# A minibinder on the helical face of a histidine kinase

The surface this binder covers is mostly helical, with a greasy patch of methionine, isoleucine and proline flanked by charged and polar side chains. It belongs to a histidine kinase from Acetobacteraceae, possibly just one domain of the protein. Every structure and binding outcome here is computed, and none is measured.

Target: MPPTPQTKDQTTPDTADVAGIRAHLHDIRGLLSPAMMQADILSAHPDARVRAGAEAIIKAIEATVGRMDQIRRTCLPARRKDE

Starting binder, 94 residues: SVEVLRREEAAGLEFVLRREGDRFLIRIRHLARPGKPPLEFPLPPGTTRADAERAFERLVRRFRLIVSRDNYERFGPDGYFENLQALAEANRRQ

A model of the two together, with the target as the first chain:
């Protein structure tokens, strides 16, 4: 009987959910930009303790962006069509 | 007394590394809105020229990476400028 695979039994994200997730990921990247900039400025500081803190912040932001990229690649539909 | 060391463009913004006296400064301008005052981010006192250039290069490179992967119109040049403006204002209050 064909009524089995209804809308609720799927784990595939809806198109609206995908667009929302993409929007959030892009918004988060934009919000991280000023933090990365401040950290890059501080990475030029003459005090080594300040530089070390700045580099730790940079690494954390880079790791965060990397995780966001993984979310985009693994949880959102691919859009391969230019092949 | 004002010397431009580096200039780059990304996402409709202009980034300039300047020397003003004995300090370095990153200046950011909205290319589509020339009436908006540029944003200014002084580098810490005592920063060497080599460190200033290195910091500028990293900053622009990272900004380009963030922007080049952004397909949403929400953050275009206006959005990025506005976020950086808030940072510039916060830095002035320090």
């Amino acid at each position: 009987m064909p009524p089995t695979p209804q809308t609720k039994d799927q784990t595939t994200p809806d198109t609206a959910d995908v667009a929302g997730i993409r929007a959030h990921l892009h918004d988060i990247r934009g919000l991280l930009s000023p933090a990365m900039m401040q950290a890059d400025i501080l990475s030029a500081h003459p005090d080594a303790r300040v530089r070390a803190g700045a580099e730790a912040i940079i690494k954390a932001i880079e790791a965060t962006v990397g995780r966001m990229d993984q979310i985009r690649r693994t949880c959102l539909p691919a859009r391969r069509k230019d092949e | 007394s004002v010397e431009v060391l580096r200039r780059e463009e990304a996402a409709g913004l202009e980034f300039v590394l300047r020397r003003e006296g004995d300090r370095f400064l990153i200046r950011i301008r909205h290319l589509a809105r020339p009436g908006k005052p540029p944003l200014e981010f002084p580098l810490p006192p005592g920063t060497t020229r080599a460190d200033a250039e290195r910091a500028f290069e990293r900053l622009v490179r990272r900004f380009r990476l963030i922007v080049s992967r952004d397909n949403y119109e929400r953050f275009g040049p206006d959005g990025y400028f506005e976020n950086l403006q808030a940072l510039a204002e916060a830095n002035r209050r320090q």

Each variant is compared with the reference, the best design so far.

## The acidic patch and the rim

What does R62→H do in the binder's first helix?

Prediction: a large gain. The arginine packs against target M36, D40 and I58 and forms salt bridges with D40 and E62. Histidine keeps that packing and hydrogen-bonds to both acids, while binder R58 picks up a salt bridge to D40 and a hydrogen bond to S43. A compact polar ring may fit here better than a long, flexible chain. H62 enters the reference.

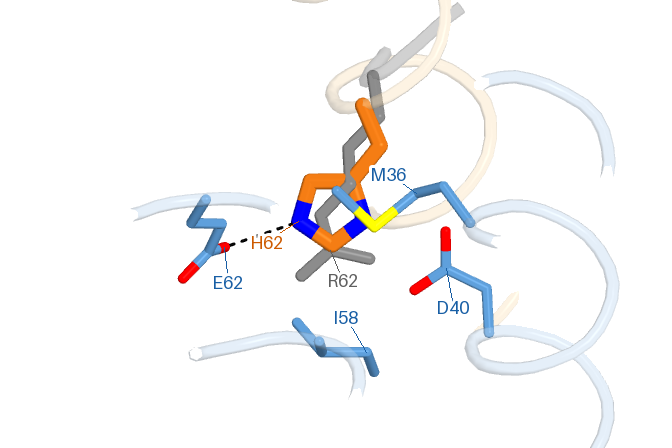
R62→H beside target M36, D40, I58 and E62, with the old side chain gray, the new one orange and target residues blue. Each close-up shows one of several predicted models, with close polar atoms joined by dashes; the text goes by what most predictions agree on, which may be fewer bonds.

How does R74→Q fare in the second helix?

Prediction: the variant binds better. Arginine rests on target H26, whereas glutamine only grazes R22. Binder Y80 now settles against target H26, R29 and G30, although F75 leaves G30 and R58 lets go of S43. The benefit may come from this rearrangement, or from removing positive charge near the target's arginines. Q74 is carried forward.

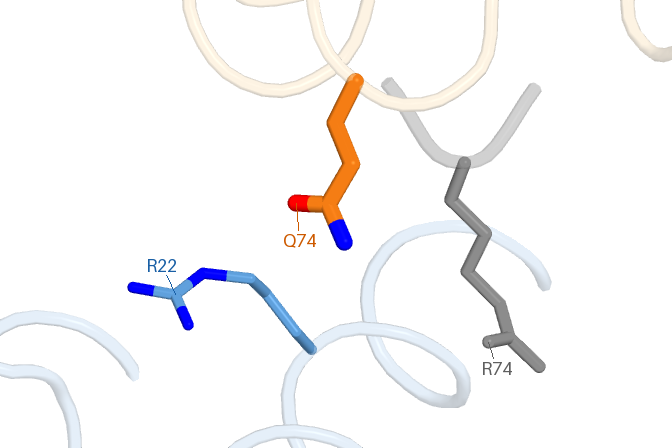
R74→Q near target R22, with the old binder overlaid on the new pose.

## The strands facing M37 and I41

What happens with F15→I, in the second strand?

Prediction: a loss. Phenylalanine only brushes target M37, and isoleucine makes no lasting contact. So small a difference hardly explains the result; the ring may help support the binder's own fold. F15 stays.

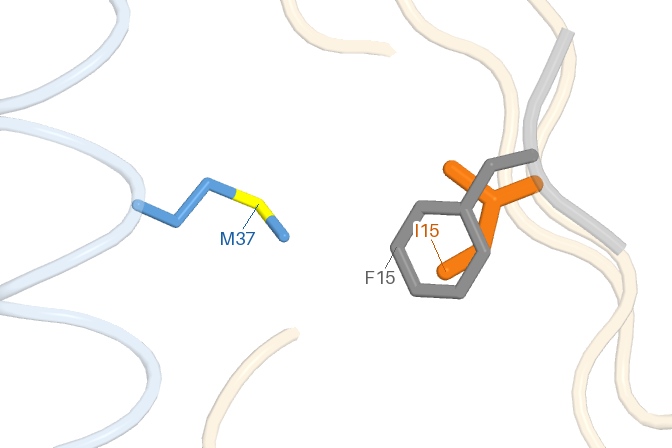
F15→I near target M37.

And L43→N, in the loop after the fourth strand?

Prediction: harmless. Leucine packs against target I41, which asparagine scarcely reaches. Binder I26 meets I41 instead and Y80 adds contact with target S33, perhaps compensating. The reference keeps L43.

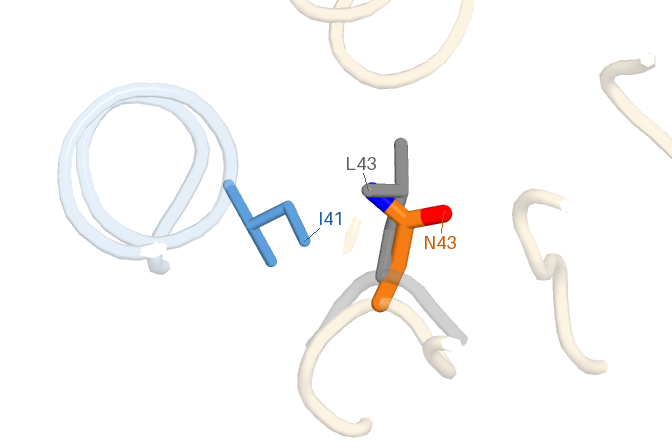
L43→N beside target I41.

## Along the first helix and into its loop

What comes of R58→K + I66→W?

Prediction: the pair is damaging. Lysine preserves the salt bridge to target E55 but loses the packing on target I58. Tryptophan retains isoleucine's contacts with target R29, S33 and M36 and spreads onto L32, I61 and V65. However, the backbone hydrogen bonds from binder positions 65 and 66 to R29 disappear, and binder I28 leaves target M37. The bulky ring may shift the fit, but neither mutation can be blamed alone. Both are dropped.

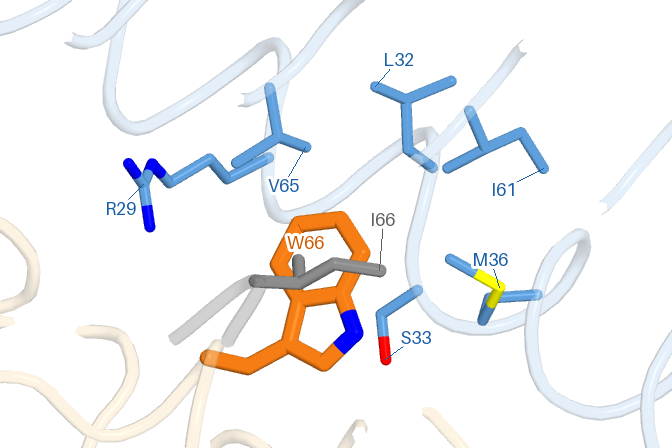
I66→W among target R29, L32, S33, M36, I61 and V65.

Does L65→I make a difference?

Prediction: it is tolerated. Isoleucine gives up leucine's packing on target V65 and keeps the backbone hydrogen bond to R29, suggesting that the side-chain contact contributes little. L65 remains.

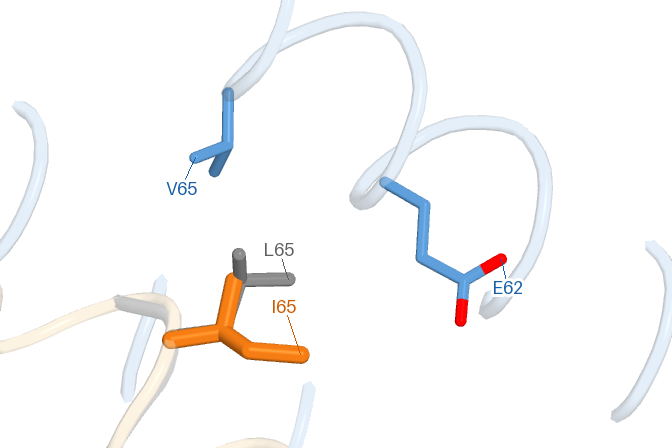
L65→I near target E62 and V65.

What about L59→M + S68→P?

Prediction: together they are advantageous. Methionine covers target M37 and D40, as leucine does. Serine hardly meets target R29, while proline packs on both R29 and R72. Binder D70 gains a salt bridge to R72, N71 moves from target H26 to R29, and L87 reaches target M37, though L65 loses its backbone bond to R29. Proline may stiffen the loop usefully, but the two contributions cannot be separated. Both join the reference.

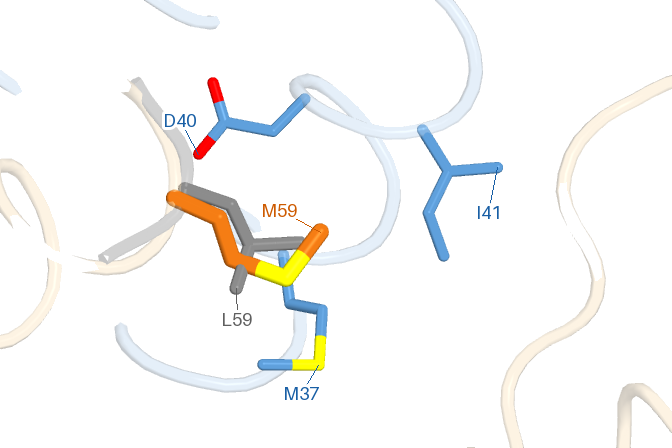
L59→M beside target M37, D40 and I41.

## Around H26, R29 and P34

How does N83→R play out in the third helix?

Prediction: neither gain nor loss. Asparagine hydrogen-bonds to the backbone of target G30 and touches P34. Arginine trades the bond for packing along G30 and L31 while staying on P34, apparently an even exchange. N83 is retained.

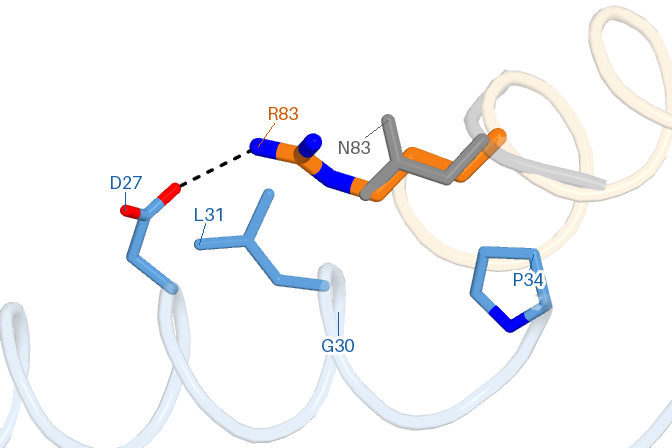
N83→R with target D27, G30, L31 and P34.

What is the effect of N71→S + F75→Y?

Prediction: the combination is harmless. The shorter serine still touches target R29 but loses asparagine's hydrogen bond to H26. Tyrosine stays on H26 and replaces phenylalanine's contact with target R22 with a hydrogen bond to the backbone of A23. Neither is adopted.

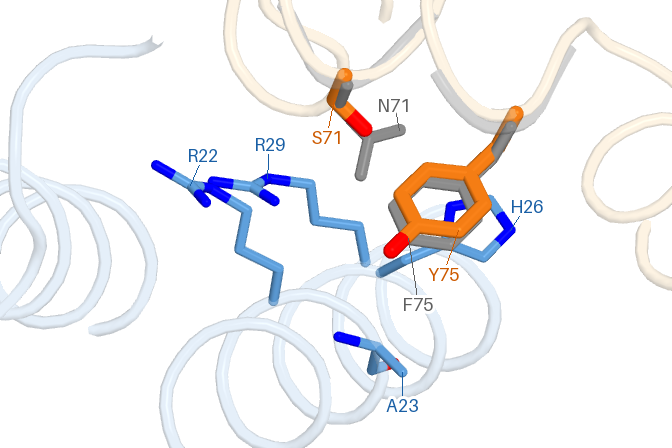
N71→S + F75→Y beside target R22, A23, H26 and R29.

Where does I66→Q lead?

Prediction: the variant binds worse. Glutamine touches target S33 and V65, but loses isoleucine's packing on R29 and M36 and the backbone bond to R29. Binder Y80 also loses its hydrogen bond to target H26, and L84 slips off P34. Taken with the tryptophan variant, this suggests that a medium-sized hydrophobic residue seats this end of the helix best. I66 stays.

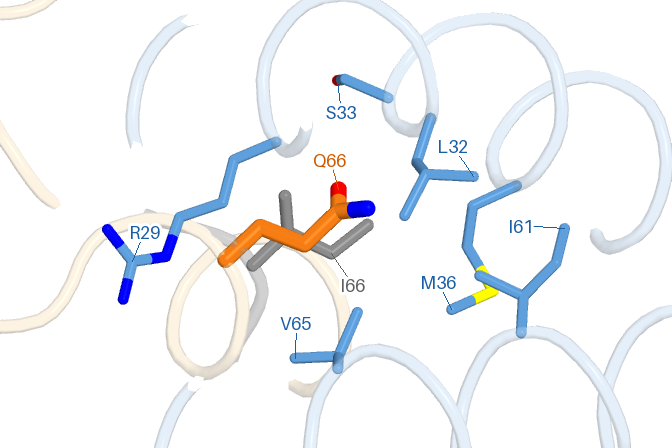
I66→Q among target R29, L32, S33, M36, I61 and V65.

What does L84→F bring?

Prediction: no real change. Phenylalanine covers target P34 and M37 like leucine and extends to S33. Meanwhile binder I66 loses S33, F41 loses target I41, and H62 loses target I58, so the larger ring seems to redistribute the packing. The reference keeps L84.

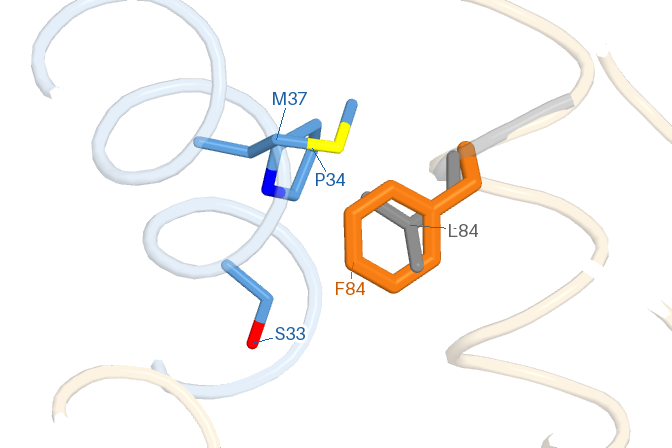
L84→F against target S33, P34 and M37.

How does F75→Y do alone?

Prediction: it is tolerated. Again the ring remains on target H26, leaves R22 and gains a hydrogen bond to the A23 backbone. Either aromatic appears to serve, and F75 is retained.

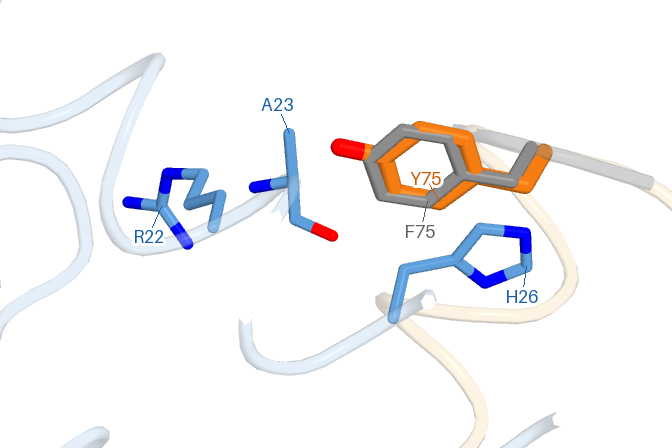
F75→Y beside target R22, A23 and H26.

What follows from P68→D?

Prediction: a neutral swap. Aspartate replaces proline's packing with salt bridges to target R29 and R72, and binder L65 regains its backbone bond. But the new charge sits close to target D69, and binder D70 loses its own bridge to R72. These effects plausibly cancel. P68 remains.

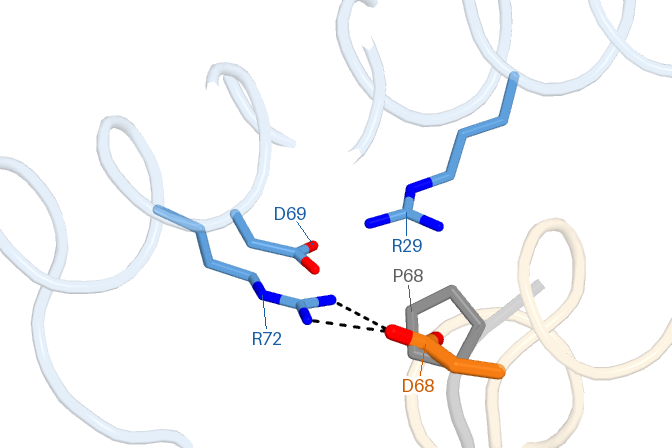
P68→D among target R29, D69 and R72.

## Beside Q38 and I41

What does N91→L do near the binder's C-terminus?

Prediction: binding is about the same. Leucine packs against target Q38, to which asparagine hydrogen-bonds. Binder L87 loses target M37 and Q38, while M59 gains I41. The hydrogen bond looks dispensable, but the reference is unchanged.

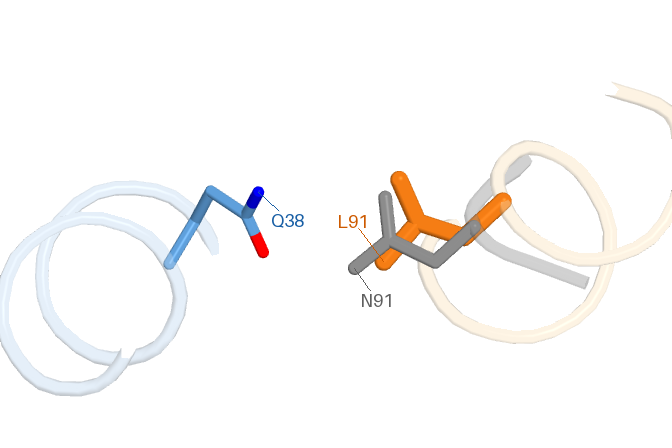
N91→L beside target Q38.

And F41→Y, in the fourth strand?

Prediction: harmless. Both rings lie on target M37 and I41, and binder M59 again reaches I41. The added hydroxyl finds no partner on the target, so the ring probably does the work. F41 stays.

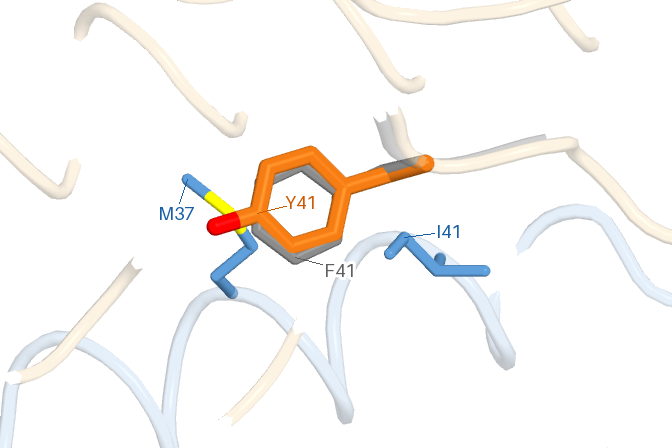
F41→Y against target M37 and I41.

How does N91→E compare?

Prediction: this mutation is tolerated. Glutamate hydrogen-bonds to target Q38 as asparagine does, with the same shifts at binder L87 and M59 that accompany leucine. The position seems indifferent to these chemistries, and N91 is kept.

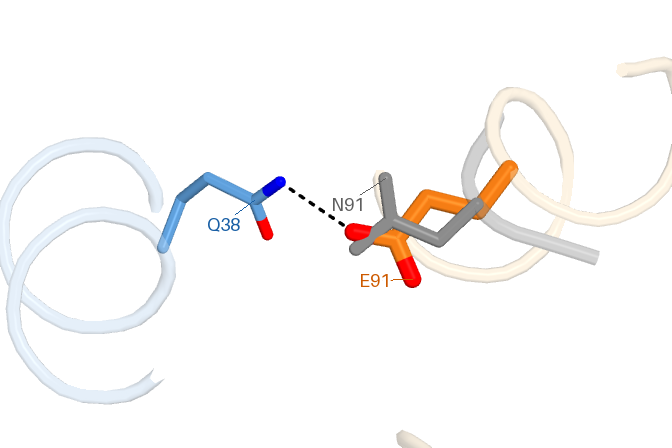
N91→E beside target Q38.

## What this target wants

The best design carries R62→H + R74→Q + L59→M + S68→P. It is predicted to bind far better than the start, with a confidently modelled interface.

Final binder: SVEVLRREEAAGLEFVLRREGDRFLIRIRHLARPGKPPLEFPLPPGTTRADAERAFERMVRHFRLIVPRDNYEQFGPDGYFENLQALAEANRRQ

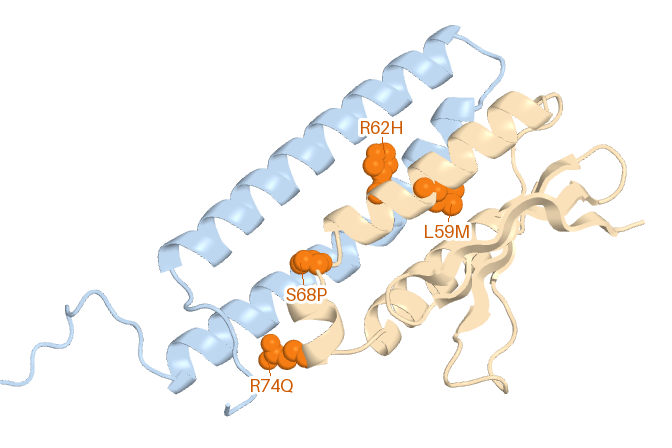
The final complex, with the target pale blue, the binder pale orange and side chains that differ from the start as orange spheres.

The predictions favor hydrophobic cover over target P34, M37 and I41, supplied by binder I28, F41, M59, L84 and L87. At binder position 62 they strongly prefer histidine to arginine, packing on target M36 and hydrogen-bonding to D40 and E62. At 66 they favor isoleucine, set against target R29, S33 and M36.

Toward target H26 and R29, the favored design has aromatics at binder positions 75 and 80, with glutamine rather than arginine at 74. Proline or aspartate at 68 suits target R29 and R72. Binder positions 43, 65, 83 and 91 accept the substitutions tried without predicted benefit.

The changes to avoid, by these predictions, are glutamine at 66, tryptophan there combined with lysine at 58, and isoleucine in place of F15, even though that ring hardly meets the target.